Biochemist: The target is an Fe2OG dioxygenase domain-containing protein from Synechococcus phage ACG-2014b, possibly just one domain of it: MKKILFVENFLSQEECEFCINFFDSKMGDSFQYGDNNTTPLDLLPYEKDFSIFNERTINLCKSLYPSEYTISNNELVKWYPGISSMKLHLDFSTDIWSAIVYLNDGYYGGKTFFENTMEITPKKGSIVLFSGSKIPHGVTPLINGNRYTLAYWISENV

The starting design is an 80-residue minibinder: MKIYRVEIKDFLGEVFIDYEGNLHILQEPKYDTDDPEVEFNMVYFLNEFIEAKDKGIDFKDLIDELMAEGYVLDAIEFEQ

Backbone model:
């Protein structure tokens, strides 16, 4: 079902800074663009470092719909002004929930949007949890400031 | 805590501030649809309550305004 959930301060200010510092420590000066001209850091190898956030996100999914869940993928993503965007798309059909945690704010552009260009206002530490396999979504072009996000794709166990 | 359940044309919204002072907004379409206006209005709802909290606007006052505009069809308030 096409639910959208927003929770303020899902991560604390310190937790957001931990995530950004973790990204910077692993990526350093490395500069590698993914499909959206972003730098993704895959978090599956770092499950121990992110276990608290992973469990918190899974528990949020369970509060919406009781089930057994698996994190199909999770990433820290850095977005760059002038080049980063994400076109409107659907996530894989096996991913029941998609989640975006905004690790910072105050940038211009670079906003999560659903079909018809309505944009979600990013708030540092907030999460937007939604059915990304059923709701087309993207990110508008980032114009100014860097953007950091923690992203989850979550499937139901069989 | 005080919970608002708000009816819009194509979806139901639930809004509350938890005991730690954090805003929660849940939105659920009333039916399956491919009409992108539904998602547009769901994000509009989301943004209005985020802005209201940031500006210290009472959610009952916002709901009353949105009802006067015809956007909100009905709303109930309850304690939990």

Where do they meet?

Structural biologist: The binder's third strand pairs with the target's N-terminal strand. Its first helix lies across target Ile4, Phe6 and the stretch from Phe114 to Lys123, and the preceding loop reaches target Lys2. All structures and binding outcomes here are computed, with no experiment behind them.

Biochemist: Give me a call on E39L: keep, cut, or indifferent?

Structural biologist: Keep; predicted binding improves. Glu39, on the first helix, forms a salt bridge with target Lys2 and touches Ile135. Leucine gives up the bridge, retains Ile135 and adds target Phe114 and Thr117. Some nearby contacts are traded, but this largely nonpolar patch seems to suit a hydrocarbon side chain. The mutant becomes the incumbent, our best design so far.

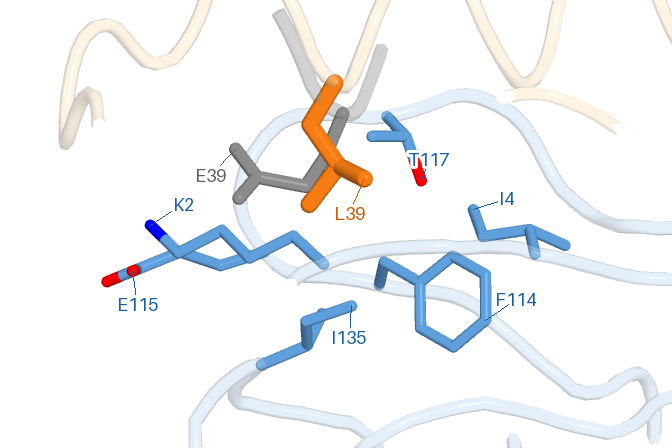
E39L near target Lys2, Phe114, Thr117 and Ile135, with the old side chain gray, the new one orange and target residues blue. Dashes in these pictures mark polar contacts in a single prediction; a bond that most other predictions lack is treated as absent in the text.

Biochemist: Does D34V+L39D weaken binding?

Structural biologist: Yes, it is predicted to, severely. Valine removes the salt bridge from the binder's loop to target Lys2. Asp39 picks up that lysine but abandons target Phe114, Thr117 and Ile135. Relocating the bridge apparently cannot make up for the lost packing, though either replacement could be responsible.

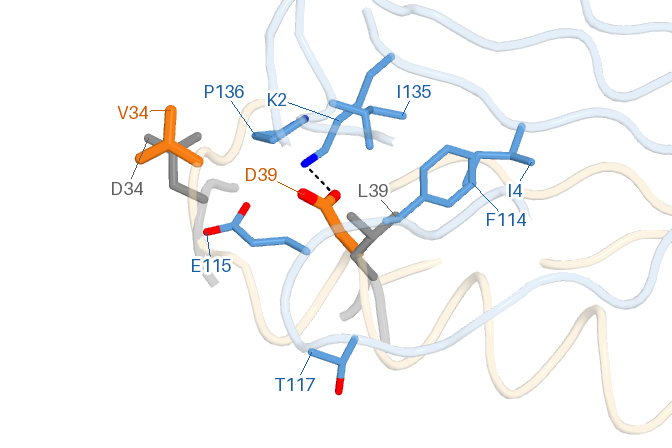
L39D and D34V with target Lys2, Phe114, Thr117 and Ile135.

Biochemist: Would L26W+E28Q+M42E be a gain or a loss for binding?

Structural biologist: A large loss in the model. On the pairing strand, Trp26 keeps target Leu64 but loses Leu5, and neutral Gln28 lacks the salt bridge that Glu28 makes with target Lys3. On the helix, Met42 rests against target Ile4, whereas glutamate hardly reaches it and brings charge to a greasy spot. All three could contribute.

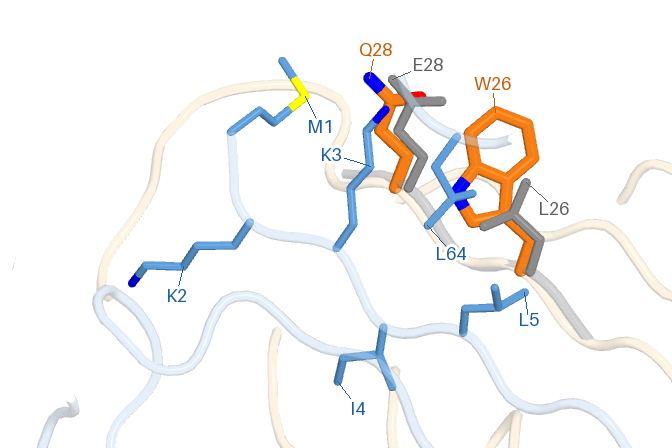
L26W and E28Q with target Lys3, Ile4, Leu5 and Leu64.

Biochemist: How would P29A+F59L change the interaction?

Structural biologist: It should strengthen it, by prediction, and this is the new incumbent. Pro29 only leans on target Lys2, while Ala29 makes a backbone hydrogen bond with it, extending the strand pairing. Proline lacks an amide hydrogen and restricts the backbone, so that is a plausible cause. Position 59, on the second helix, has no lasting target contact either way, but an indirect contribution remains possible.

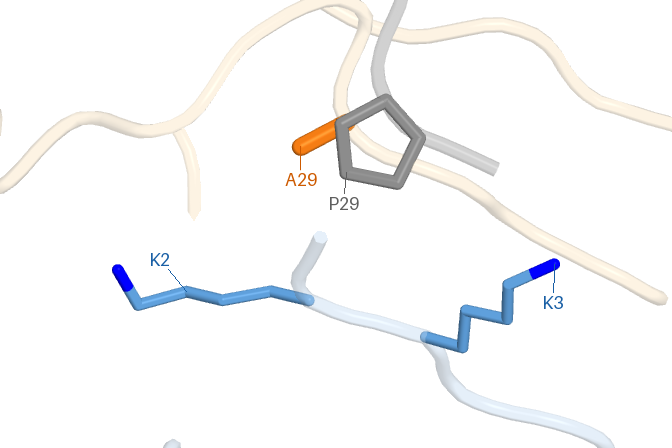
P29A beside target Lys2 and Lys3.

Biochemist: Rate N22D+I25R+M42F: helps, hurts, or neutral?

Structural biologist: Hurts badly; the prediction no longer settles on a reliable complex. In the incumbent, Asn22 hydrogen-bonds to target Asn9, Ile25 pairs with and packs against target Phe6, and Met42 touches target Ile4. Arginine's charge or phenylalanine's bulk might disrupt that nonpolar region, but I have no new contacts to judge by.

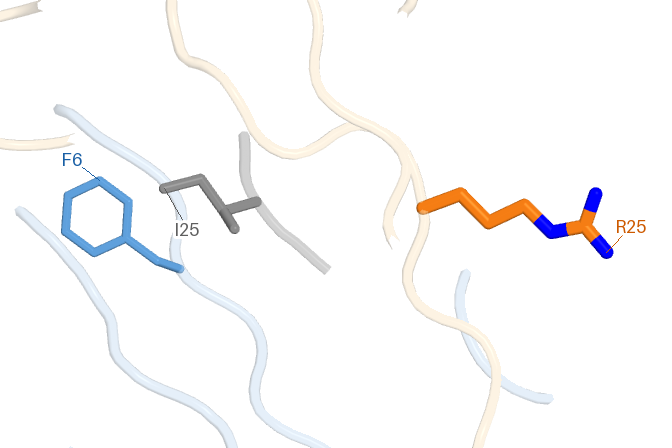
I25R near target Phe6, with the mutant laid onto the earlier pose.

Biochemist: Would the binder bind better or worse after D32M?

Structural biologist: Much worse, according to the model. Asp32, in the loop, only grazes target Met1. Methionine reaches target Ile4 and Asn116, while binder Asp34 loses its bridge to target Lys2. I infer that the new packing pulls the loop out of a more useful arrangement.

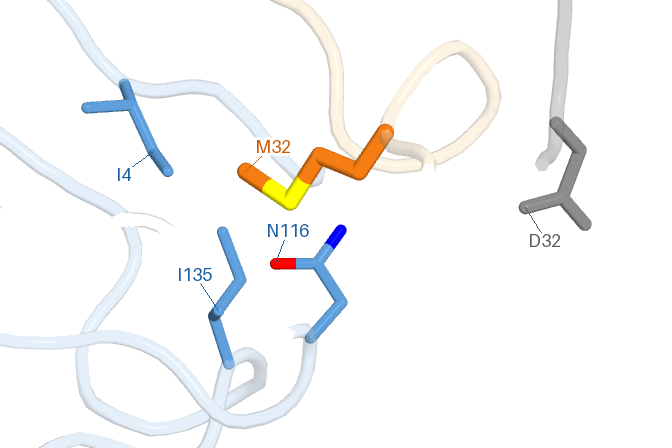
D32M with target Ile4, Asn116 and Ile135, the old binder laid onto the new pose.

Biochemist: Keep, cut, or indifferent on D32V+D54Q?

Structural biologist: Cut; predicted binding falls sharply, and the binder's placement becomes uncertain. Asp54, on the first helix, sits near the like-charged target Glu8 but bridges to Lys123. Glutamine would remove both repulsion and bridge, and Val32 again puts a nonpolar residue in the loop. I cannot separate their effects.

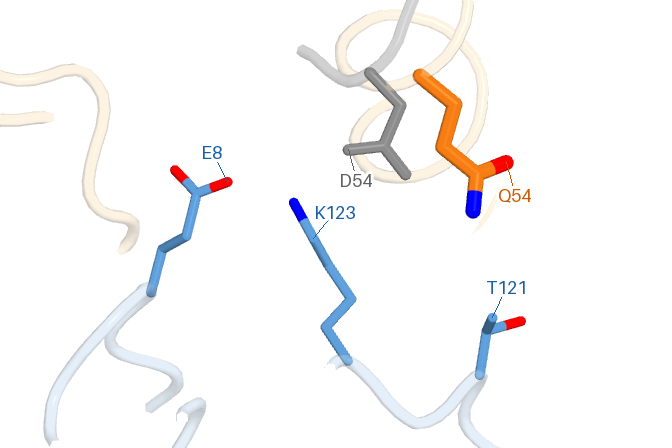
D54Q near target Glu8, Thr121 and Lys123, with the mutant laid onto the earlier pose.

Biochemist: Does E28D+F40Y+D54G weaken binding?

Structural biologist: Yes, a steep drop is predicted. The shorter Asp28 loses the bridge to target Lys3, Tyr40 keeps target Met118 but loses Thr117, and Gly54 lets go of target Lys123. Despite a few new contacts, binder His24, Ile25 and Thr33 also lose interactions, suggesting that the strand and loop sit less snugly.

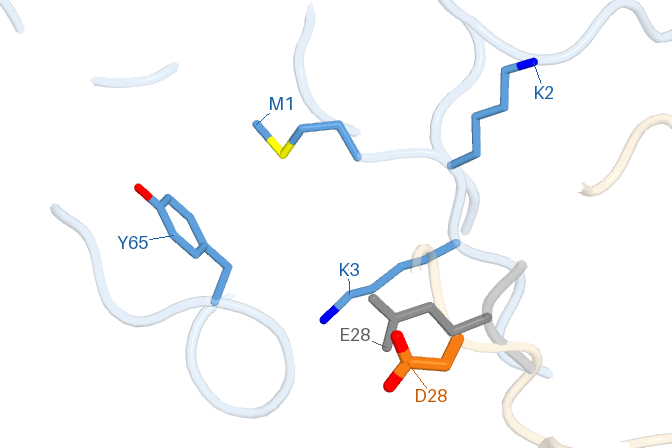
E28D with target Met1, Lys2 and Lys3.

Biochemist: Is D34E+P36I+L46R a gain or a loss?

Structural biologist: A heavy computed loss. Glu34 keeps the charge yet misses target Lys2, only brushing Lys134. Ile36 adds target Glu115 to proline's contact with Asn116. Arg46 retains leucine's partners, target Phe6 and Ile120, and hydrogen-bonds to the Thr121 backbone. The broken bridge, or a charge against nonpolar residues, may outweigh those additions.

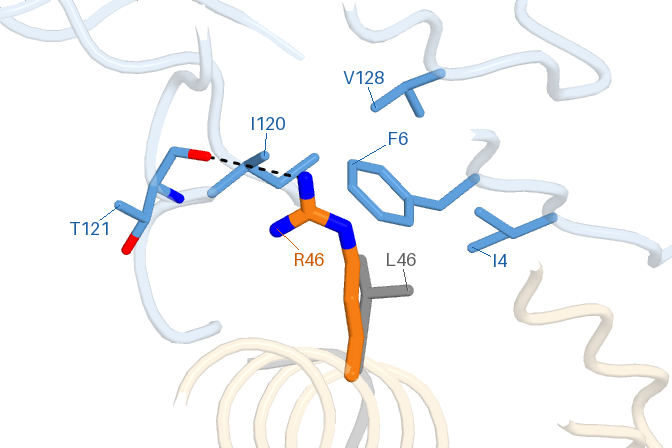
L46R with target Phe6, Ile120 and Thr121.

Biochemist: How would L23Q+E28A+D32E change the interaction?

Structural biologist: It is expected to weaken it greatly, with no dependable binding mode left. Leu23 packs against target Phe6 and pairs with the Glu8 backbone, so glutamine would make a hydrophobic contact polar. Ala28 cannot bridge to target Lys3, and Glu32 lengthens a loop side chain. Which matters most is unresolved.

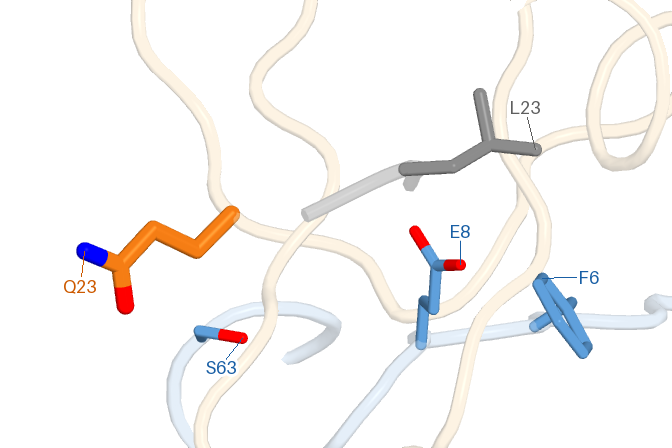
L23Q near target Phe6, Glu8 and Ser63, with the mutant laid onto the earlier pose.

Biochemist: Rate E28D+D34W.

Structural biologist: Hurts considerably, in the prediction. Asp28 again fails to reach target Lys3. Trp34 spreads over target Lys2, Glu115 and Ile135 but cannot form a salt bridge. Binder Leu39 loses target Ile135, perhaps displaced by the ring, and Thr33 loses its hydrogen bond to target Lys2. The added surface seems a poor exchange.

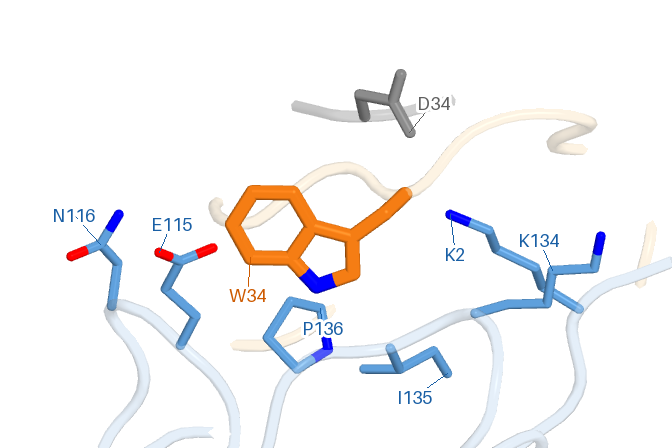
D34W with target Lys2, Glu115 and Ile135, the old binder laid onto the new pose.

Biochemist: Better or worse after N47L?

Structural biologist: Far worse, apparently; the model cannot place the binder with confidence. Asn47 reaches from the helix to hydrogen-bond with the target backbone at Glu119. Leucine is similar in size but cannot do that, and would probably cover polar backbone groups without satisfying them. Here a single replacement accounts for the result.

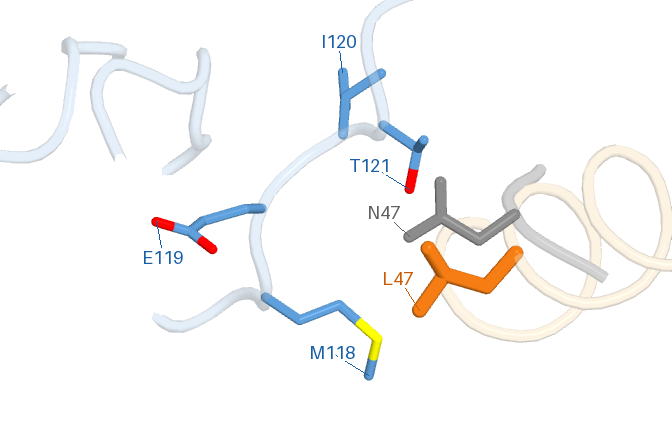
N47L near target Met118, Glu119, Ile120 and Thr121, with the mutant laid onto the earlier pose.

Biochemist: What is your call on I25P+E28S+Y44R?

Structural biologist: Cut; predicted binding is much poorer, with no trustworthy complex. Proline at 25 removes an amide hydrogen where the strand pairs with target Phe6. Ser28 lacks the charge for target Lys3, and Arg44 replaces a ring resting on target Met118. Disrupted pairing is a reasonable guess, though nothing isolates it.

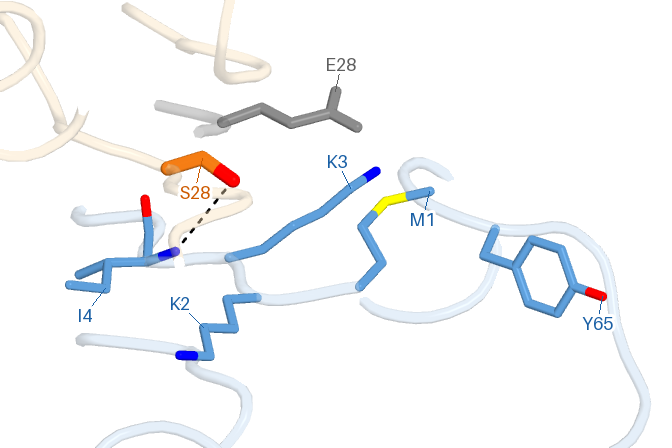
E28S with target Lys2, Lys3 and Ile4.

Biochemist: Does G13M+I17T+D74N weaken binding?

Structural biologist: No, it is predicted to strengthen it, and all three carry forward into the incumbent. Positions 13 and 17 lie on the second strand and 74 on the fourth, without steady target contact before or after. Binder Leu39 registers firmer packing on target Phe114 and Thr117, while Lys53 loses packing on target Glu8. Any effect is presumably indirect; the contacts do not really explain it.

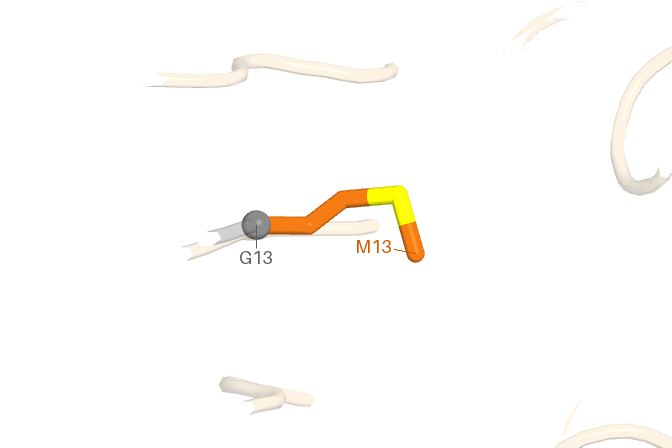
G13M, with no target residue close enough to be drawn.

Biochemist: Would N22D alone be a gain or a loss?

Structural biologist: Neither, as modelled, so Asn22 stays. Aspartate preserves the packing on target Glu8 and Asn9 and the hydrogen bond to Asn9. Its charge near Glu8 seems tolerated, which points toward I25R or M42F in the earlier triple mutant.

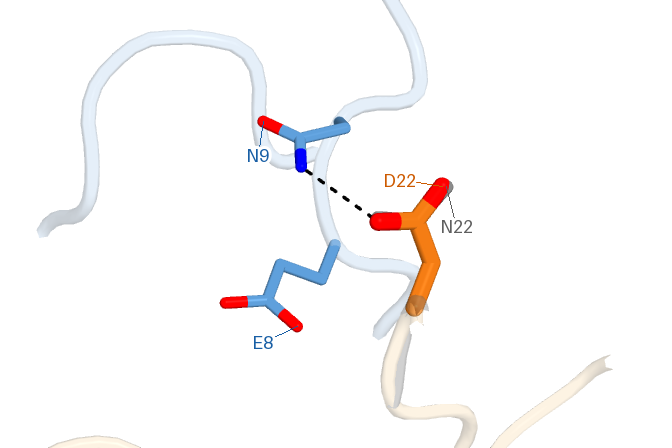
N22D beside target Glu8 and Asn9.

Biochemist: How would L46S change the interaction?

Structural biologist: It would weaken it, the model says. Leu46 packs against target Phe6 and Ile120, and small, polar serine holds neither. Binder Asn47 also loses a hydrogen bond to the target's Thr121 backbone, and Ile50 loses target Lys123. Leucine probably helps seat this part of the helix.

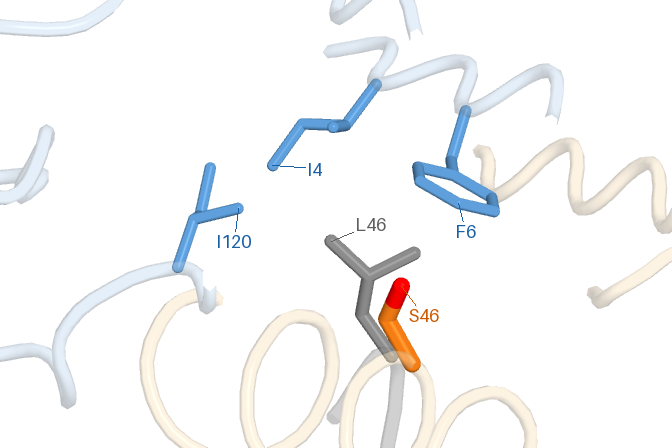
L46S with target Ile4, Phe6 and Ile120.

Biochemist: Rate Q27F+L39W+F40Y.

Structural biologist: Neutral in the prediction, so the incumbent stands. Phe27 keeps the backbone pairing with target Ile4 and adds packing there. Trp39 retains target Ile135 but trades Phe114 and Thr117 for Lys2. Tyr40, like phenylalanine, covers target Thr117 and Met118. Gains and losses may cancel, but aromatic residues are accommodated in this combination.

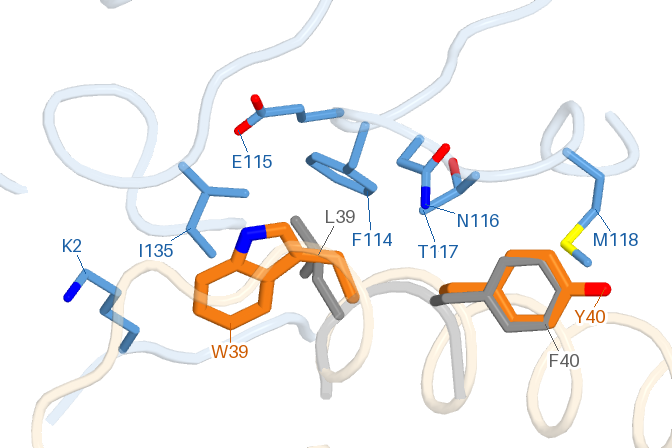
L39W and F40Y with target Lys2, Phe114, Thr117, Met118 and Ile135.

Biochemist: Would the binder bind better or worse after H24Y?

Structural biologist: Neither; predicted binding is similar, and His24 stays. Histidine on the pairing strand touches target Val7, and tyrosine adds Leu5. The larger ring seems to fit without conferring an advantage.

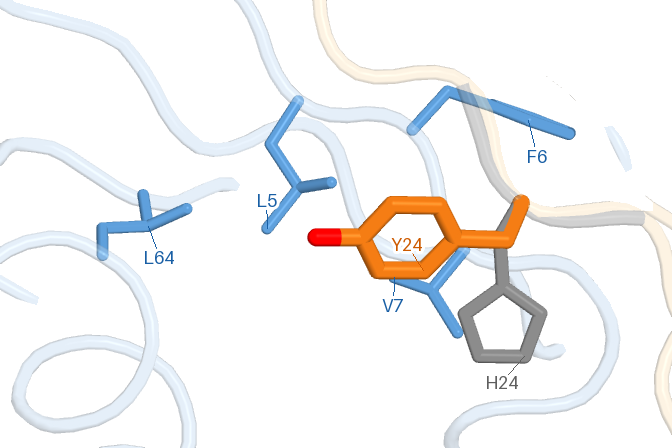
H24Y with target Leu5 and Val7.

Biochemist: Which design comes out best overall?

Structural biologist: The one carrying G13M+I17T+P29A+E39L+F59L+D74N, with a confidently modelled interface and predicted binding far better than the start: MKIYRVEIKDFLMEVFTDYEGNLHILQEAKYDTDDPEVLFNMVYFLNEFIEAKDKGIDLKDLIDELMAEGYVLNAIEFEQ

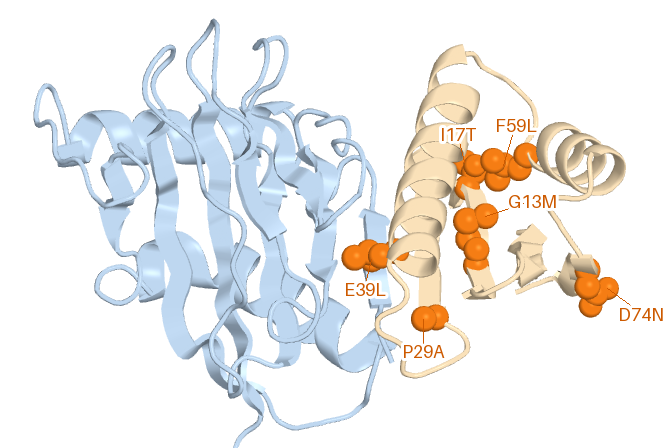
The final complex, with the target pale blue, the binder pale orange and side chains that differ from the start as orange spheres.

Biochemist: So what does this target want from a binder?

Structural biologist: The predictions favor a strand that pairs through binder positions 23, 25, 27 and 29 with target Glu8, Phe6, Ile4 and Lys2. It is best kept free of proline, with nonpolar side chains at 23, 25 and 26.

On the helix, they favor leucine at 39 against target Phe114, Thr117 and Ile135, and at 46 against Phe6 and Ile120. Binder Phe40, Met42, Val43 and Tyr44 complete that hydrophobic face, with Asn47 beside it to hydrogen-bond to the target backbone.

Around the edge, they favor keeping Asp32, along with Glu28, Asp34 and Asp54 near target Lys3, Lys2 and Lys123, although the evidence for those three comes only from combined replacements. Positions 22 and 24 allow some latitude. The things to avoid are charge or a small polar residue on the hydrophobic face, a nonpolar residue at 47, and extra loop packing that costs the bridge from Asp34 to target Lys2.